Designing a minibinder against a Chitinophaga DUF1493 family protein

The binder covers a helix on the target and the loop that follows it, a surface where aliphatic and aromatic side chains lie among charged ones. The target is a DUF1493 family protein from Chitinophaga, possibly one domain of it, and the binder is a helical minibinder of 93 residues. All structures and binding effects here are predicted by computer, not measured in a laboratory.

Target: MQVKAPIFQVFIWFNMKEEIFIDLLAFVYKQSRAFDIPITMETSIEGDLGITGDDGEDFIIQFSNRYSIDISNFYFTKYFHPEPSISSMPSEIKILTVGQLMKAIEAQRLDDNVING

Starting design: DDDDDDELTDEEELEVLRFLLRLVLRIAKRRGIPFEEVFRSDQGRKLRAVFREARKLSAREFRRILRSVPRDLSDEDKVRYMAAAIDRLNRRR

Predicted complex (target, then binder):
Amino acid sequence: MQVKAPIFQVFIWFNMKEEIFIDLLAFVYKQSRAFDIPITMETSIEGDLGITGDDGEDFIIQFSNRYSIDISNFYFTKYFHPEPSISSMPSEIKILTVGQLMKAIEAQRLDDNVING
Amino acid sequence: DDDDDDELTDEEELEVLRFLLRLVLRIAKRRGIPFEEVFRSDQGRKLRAVFREARKLSAREFRRILRSVPRDLSDEDKVRYMAAAIDRLNRRR
């Protein structure tokens, strides 16, 4: 199998990926204010950072705006608990991590296939 | 200037965080250890203090501190310098 990209293009993409990752970490630190924990690719947005409900929707909208991510097929209630309600049944939610947000940036799209594939 | 509520804009706050995260990630890379390990070390303790306190600075205060950091310091010493500079500023308030 042959590498098709020139060596300098590989260096350019590596540098861009590192800068995008630094930017994403900064964004997540800013939104979560979780300055006392090391945020990593495995950190979950709701479970570890406590971003839920309306804050979860705001987080995803701001994430989408900052990185130009297509969220038209992203289902918020699969990944974030809603606001508490006396009459509500608890819903099972899926984990969304920083690493999966990085995948969404690379794909320019956030949906179940990006997150779970 | 005298009555200026010159808080960091969202983009300026992100610039602060990127600068600091870049330093920590370079330290981790140079030492060959995970970011988490640097974050939990004494160096990381200083970084966490800088993170918390930098958000309280005006944009003018933060840019003054950034411009003052000697470029020939190691990444570790840059973190120490930033922490000390912010600490001195906060003590005067």
């Amino acid at each position: 199998m042959q590498v098709k990209a020139p060596i300098f293009q590989v260096f350019i993409w590596f540098n861009m990926k590192e800068e995008i990752f630094i930017d994403l970490l900064a964004f997540v630190y800013k939104q979560s204010r979780a300055f006392d924990i090391p945020i990593t690719m495995e950190t979950s947005i709701e479970g570890d950072l406590g971003i839920t409900g309306d804050d979860g929707e705001d987080f995803i909208i701001q994430f989408s705006n900052r990185y130009s991510i297509d969220i038209s097929n992203f289902y918020f209630t699969k990944y974030f608990h809603p606001e508490p309600s006396i009459s509500s049944m608890p819903s099972e939610i899926k984990i969304l991590t920083v690493g999966q947000l990085m995948k969404a940036i690379e794909a320019q799209r956030l949906d179940d296939n990006v997150i779970n594939g | 200037d005298d009555d200026d509520d010159d808080e960091l804009t969202d983009e300026e706050e992100l610039e602060v965080l990127r600068f600091l995260l870049r330093l920590v990630l370079r330290i981790a890379k140079r030492r060959g250890i995970p970011f988490e390990e640097v974050f939990r070390s004494d160096q990381g303790r200083k970084l966490r203090a800088v993170f918390r306190e930098a958000r309280k600075l005006s944009a003018r205060e933060f840019r003054r501190i950034l411009r003052s950091v000697p470029r020939d310091l190691s990444d570790e010493d840059k973190v120490r310098y930033m922490a000390a500079a912010i600490d001195r500023l906060n003590r005067r308030r």

Each variant makes one edit to the working design, the best binder so far.

Problem. Does D10N make this a better or a worse binder?

Solution. Neither; it is predicted to stay comparable. In the binder's first helix, D10 forms a salt bridge with target K30. Asparagine still lies against that lysine and hydrogen-bonds to it, so the charge seems dispensable. The working design keeps D10.

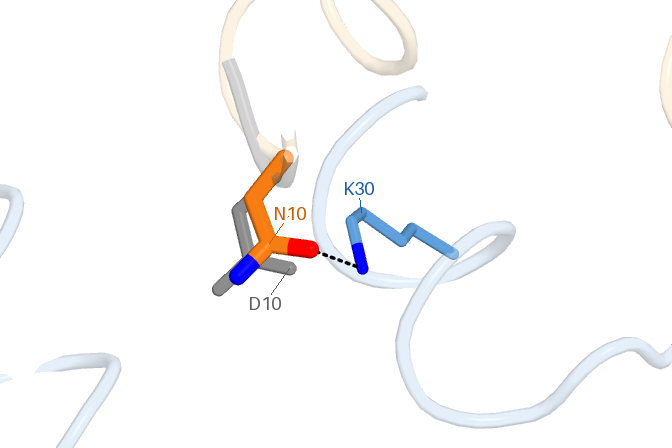
D10N beside target K30, with the old side chain gray, the new one orange and target residues blue. Dashes in these pictures mark polar contacts in a single prediction; the text goes by what most predictions agree on, which may be fewer bonds.

Problem. Is R40E likely to make the binder stickier toward the target?

Solution. No, predicted binding is unchanged. R40, in the second helix, rests on target P38, which glutamate only grazes. That contact appears to contribute little, and R40 stays.

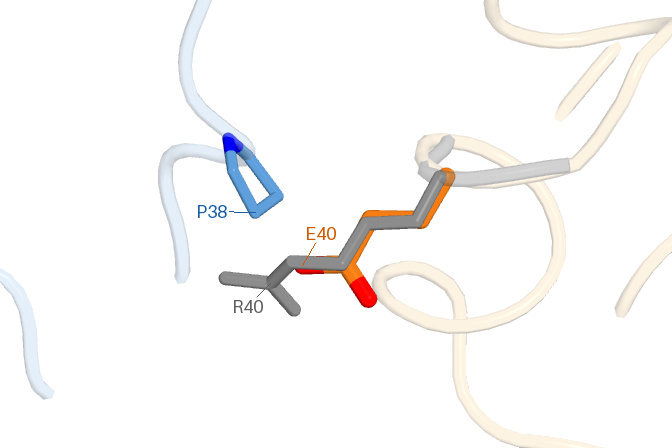
R40E beside target P38.

Problem. Should F39L be considered a gain-of-binding variant?

Solution. Yes, it is predicted to gain binding. In the second helix, F39 contacts target Y29, I37 and P38, while leucine keeps only P38. However, binder L21 and F35 now reach target I22, and binder R48 gains target Y29 while ceasing to pack against D36. The smaller hydrophobic side chain may let its neighbors settle more closely. F39L joins the working design.

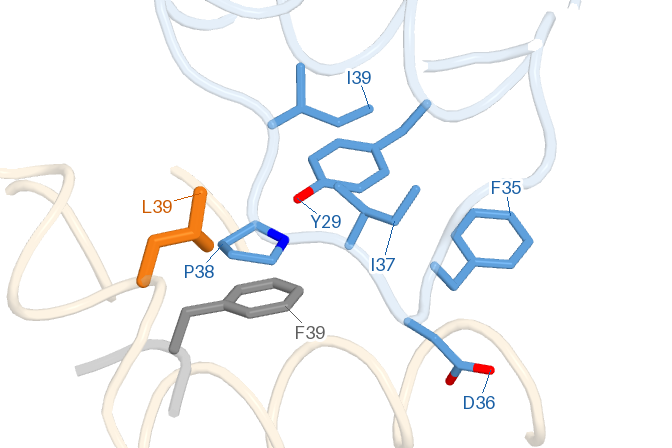
F39L with target Y29 and the stretch from F35 to I39.

Problem. Does the R48A variant bind less or more avidly than the working design?

Solution. Less avidly, by prediction. From the third helix, R48 lies against target Y29, F35, I37 and P38 and hydrogen-bonds to the F35 backbone. Alanine merely brushes target F35, probably too short to secure the loop. Elsewhere, binder F35 loses target I22 and binder K29 gains packing on target E18. R48 stays.

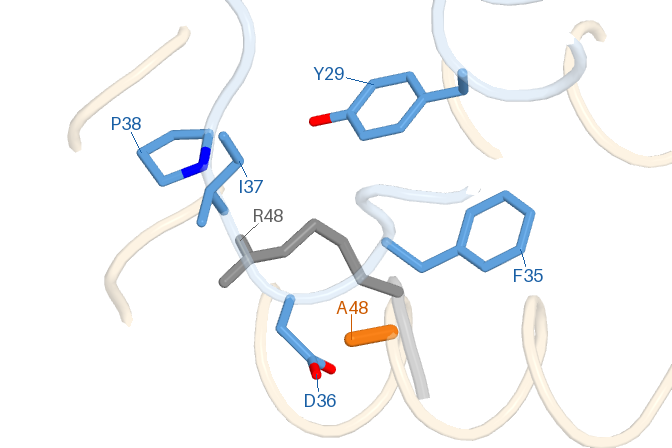
R48A with target Y29 and F35 through P38.

Problem. Suppose E11D were present. Would this become a poorer binder?

Solution. No, it is expected to be about as good as before. Shortening this first-helix side chain breaks its salt bridge with target R66 and leaves no lasting contact, while binder R55 picks up target R33. The bridge seems to matter little. E11 stays.

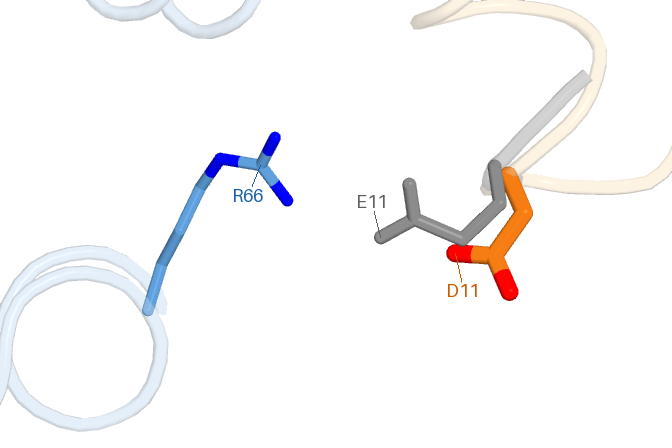
E11D near target R66.

Problem. How would you describe the impact of D10S on binding?

Solution. Negligible, in the prediction. Serine gives up the salt bridge and packing with target K30 but hydrogen-bonds to it. As with asparagine, a neutral polar group seems sufficient. D10 stays.

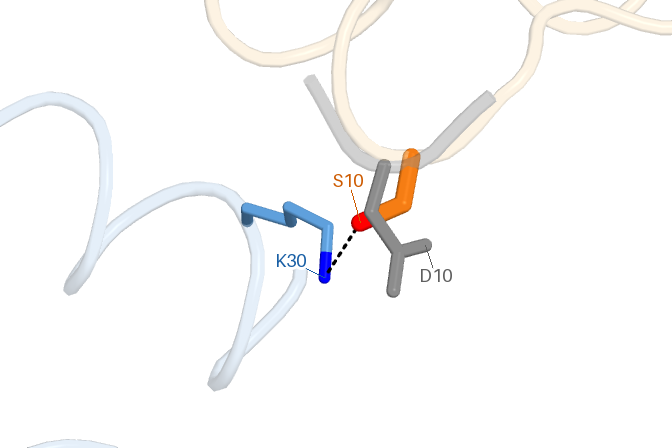
D10S beside target K30.

Problem. Does E11K turn this into a better or a worse binder?

Solution. Neither; computed binding stays comparable. Lysine loses the bridge to target R66 and finds no stable partner, and binder R55 again meets target R33. Tolerance of a reversed charge suggests that this position is peripheral. E11 stays.

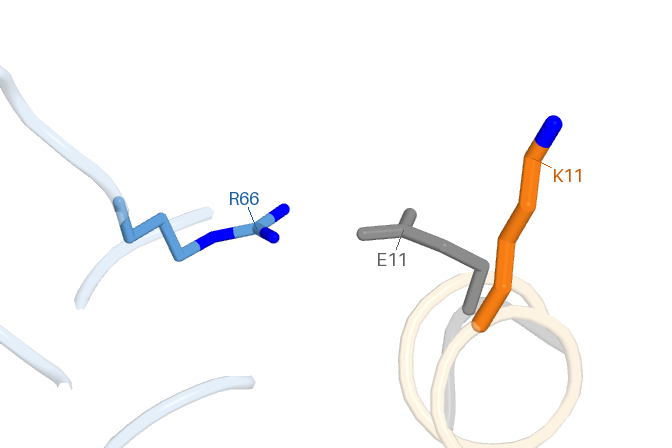
E11K near target R66.

Problem. Is R40A likely to make the binder stickier?

Solution. No, it is predicted to leave binding much the same. Alanine still touches target P38, so the long, charged arginine appears unnecessary. The edit is not carried forward.

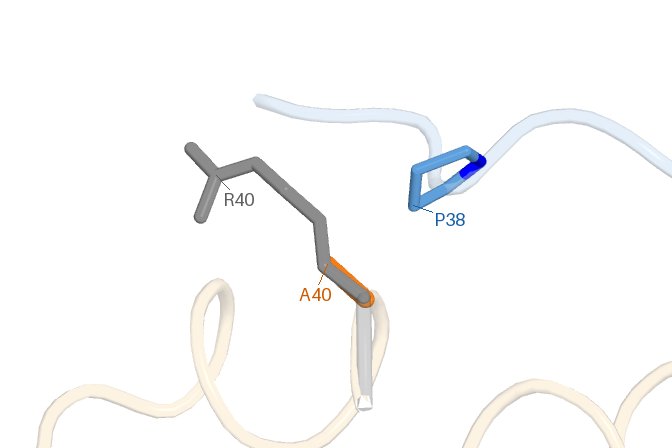
R40A beside target P38.

Problem. Should F51M count as a gain-of-binding variant?

Solution. Yes, modelled binding improves. F51, in the third helix, contacts target F35, whereas methionine reaches both F35 and Y29. Its flexible, nonpolar chain may fit these aromatic rings better than a rigid ring does. Binder R55 also gains target R33, while binder L17 loses target Y29. F51M joins the working design.

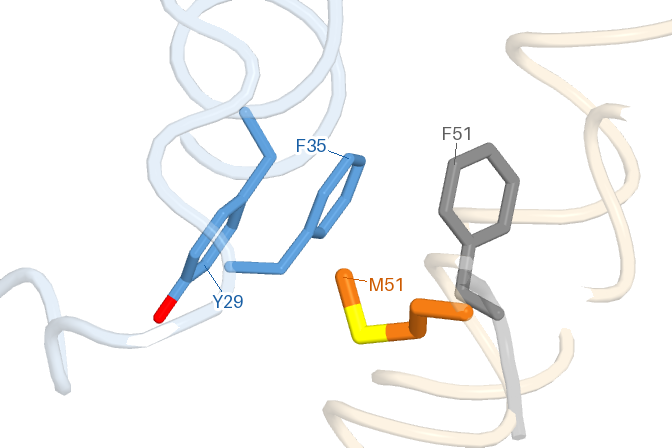
F51M with target Y29 and F35.

Problem. Does the L14H variant bind less or more avidly than the working design?

Solution. About equally avidly, by prediction. L14, in the first helix, sits against target A26, F27 and K30. Histidine keeps these and adds hydrogen bonds to target D23 and R66. Binder L17 regains target Y29, but binder R48 loses a hydrogen bond to the target D36 backbone. The cost of taking polar groups out of water may offset the new bonds. L14 stays.

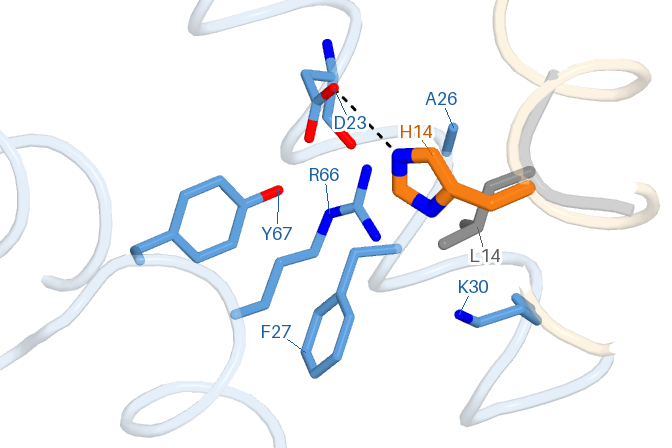
L14H among target D23, A26, F27, K30, R66 and Y67.

Problem. Suppose R48A were made now, with M51 present. Would this become a poorer binder?

Solution. Yes, a poorer one is predicted. R48 here hydrogen-bonds to the backbone of target F35 and D36 and lies against Y29, F35, I37 and P38. Alanine retains only a faint touch on F35, and M51 apparently cannot compensate. R48 stays.

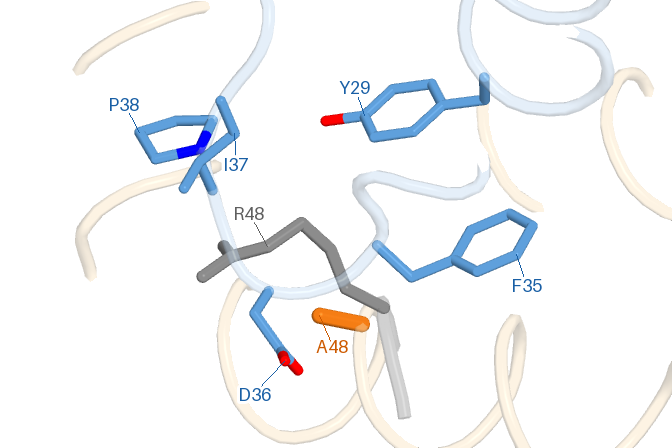
R48A with target Y29 and F35 through P38.

Problem. What is the impact of E12Q on binding?

Solution. Negligible, as computed. Neither glutamate nor glutamine makes a lasting target contact from this first-helix position, which probably explains why the charge is immaterial. E12 stays.

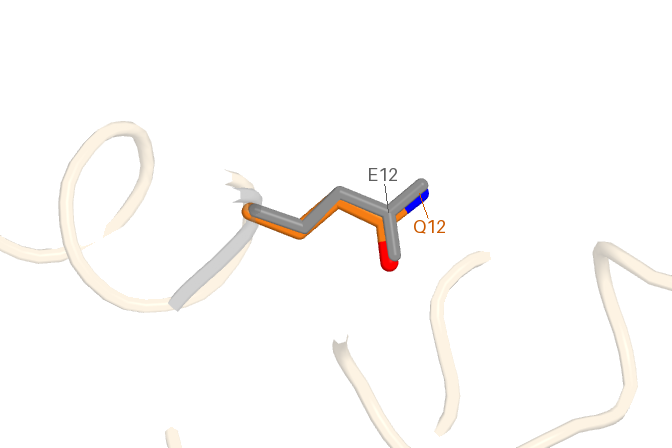
E12Q, with no target residue close enough to draw.

Problem. Does L17E make a better or a worse binder?

Solution. Neither; predicted binding is comparable. L17, in the first helix, touches target A26, K30 and F35, and glutamate loses only F35. The nearby lysine may make an acid tolerable, though no salt bridge appears. L17 stays.

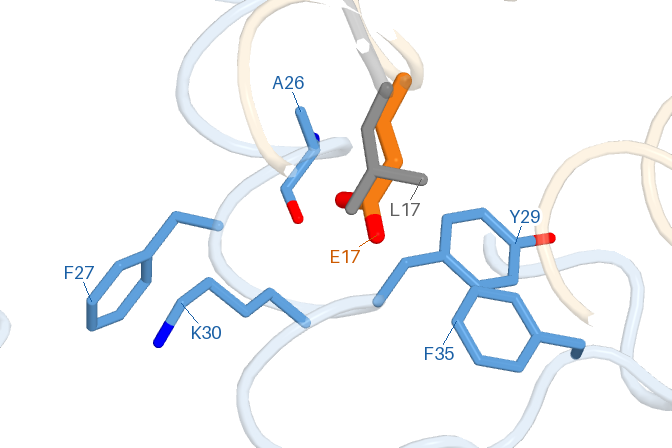
L17E among target A26, F27, Y29, K30 and F35.

Problem. Is R22L likely to make the binder stickier?

Solution. No, binding is expected to be unchanged. This first-helix edit trades a salt bridge with target E19 for nonpolar contact with target F14 and I22, plausibly an even exchange. R22 stays.

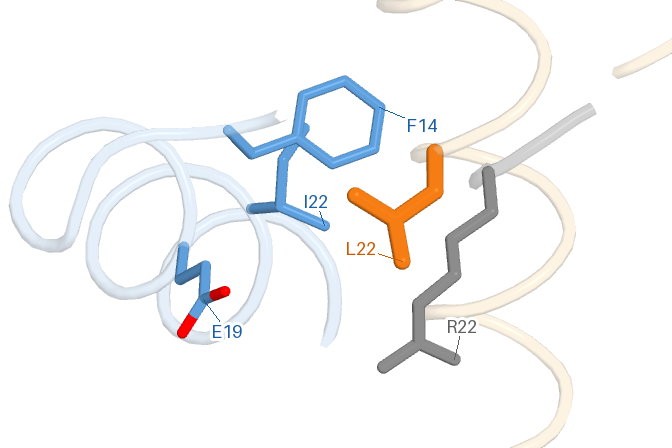
R22L with target F14, E19 and I22.

Problem. Should R52E be considered a gain-of-binding variant?

Solution. No, it is predicted to be neutral. R52, in the third helix, rests on target F35 and forms a salt bridge with target D36. Glutamate keeps only the F35 contact, suggesting that the bridge adds little. R52 stays.

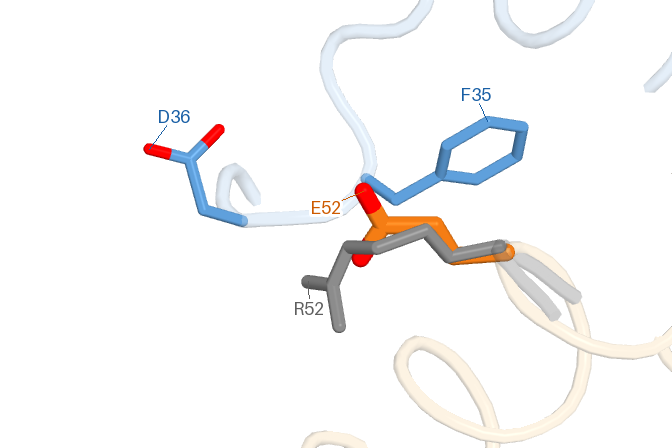
R52E beside target F35 and D36.

Problem. Does the L25F variant bind less or more avidly than the working design?

Solution. About equally avidly, in the model. Binder L25, in the first helix, touches target E18 and I22, and the larger ring adds target F21 and L25. Binder R22 gains target I22, but binder L21 and F35 lose it, so contact seems mostly redistributed. The leucine stays.

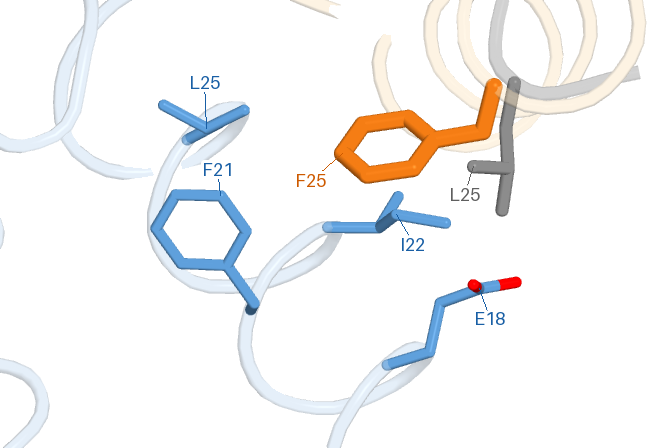
L25F among target E18, F21, I22 and L25.

Problem. Suppose R48Y were present. Would this become a poorer binder?

Solution. Yes, it is predicted to be poorer. Tyrosine covers target Y29 and F35 through P38, but hydrogen-bonds to the backbone of I37 instead of F35 and D36. Binder R52 swaps its bridge with target D36 for a hydrogen bond to the target F35 backbone. Bulk alone seems insufficient; arginine's flexible reach and hydrogen-bond donors probably suit this loop better. R48 stays.

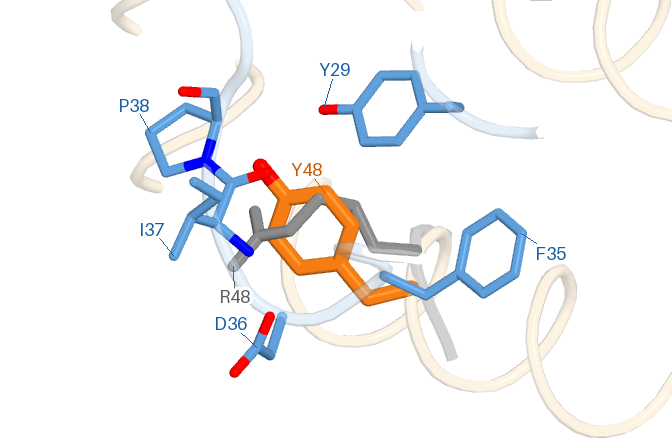
R48Y with target Y29 and F35 through P38.

Problem. How would you describe the impact of R18V?

Solution. Negligible, by prediction. R18, in the first helix, lies against target I22 and forms a salt bridge with D23, but is also near the positive target R66. Valine only skims target I22, D23 and A26. Losing an attraction and a repulsion together may even out. R18 stays.

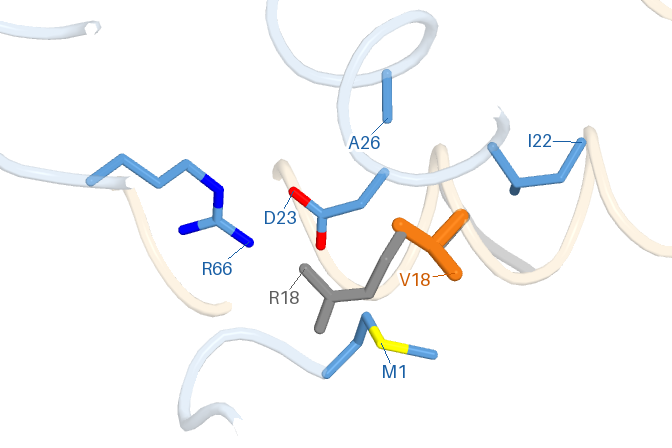
R18V with target M1, I22, D23, A26 and R66.

Problem. Does R52K make a better or a worse binder?

Solution. Neither; it is predicted to stay comparable. Lysine keeps the positive charge and the contact with target F35, but not the bridge to D36. As with glutamate, that loss seems harmless. R52 stays.

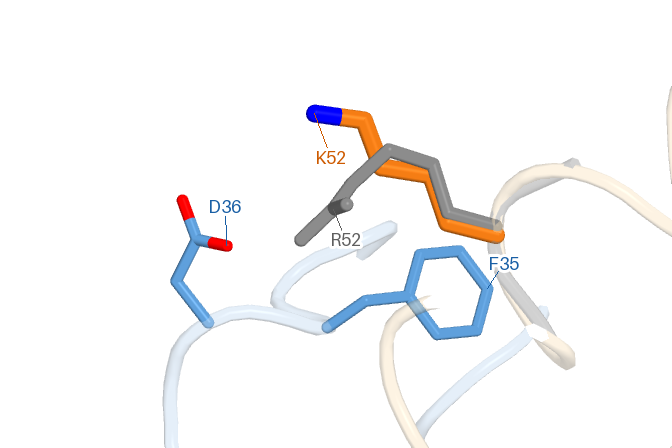
R52K beside target F35 and D36.

The best design overall carries F39L and F51M. It is predicted to bind far better than the starting design, with a confidently modelled interface.

Final design: DDDDDDELTDEEELEVLRFLLRLVLRIAKRRGIPFEEVLRSDQGRKLRAVMREARKLSAREFRRILRSVPRDLSDEDKVRYMAAAIDRLNRRR

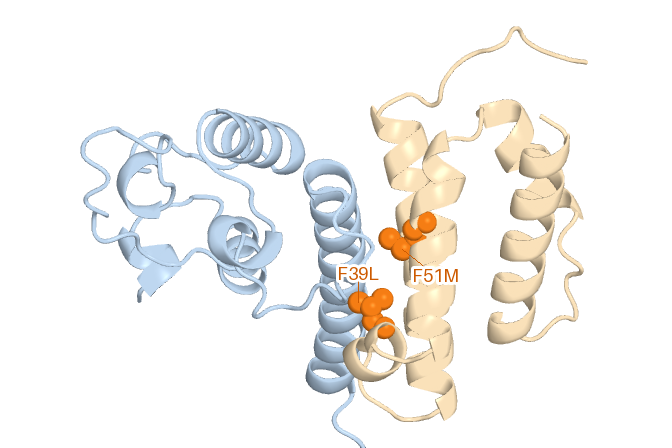
The final complex, with the target pale blue, the binder pale orange and the side chains that differ from the start as orange spheres.

The predictions favor a binder that fits closely around target Y29 and the loop from F35 to P38. They favor arginine at binder position 48, where it both packs and hydrogen-bonds to the loop backbone, leucine at 39 against target P38, and methionine at 51 against target Y29 and F35. Binder L14, L17, L21, L25 and F35 cover the target helix, although 14 and 17 accept polar replacements, 25 accepts a ring, and 21 and 35 are untested.

The charged binder positions 10, 11, 12, 18, 22, 40 and 52 tolerate the edits tried, and no salt bridge removed singly appears essential. The predictions argue against alanine or tyrosine at 48, against phenylalanine at 39 or 51, and against assuming that a larger side chain or extra contacts must improve binding.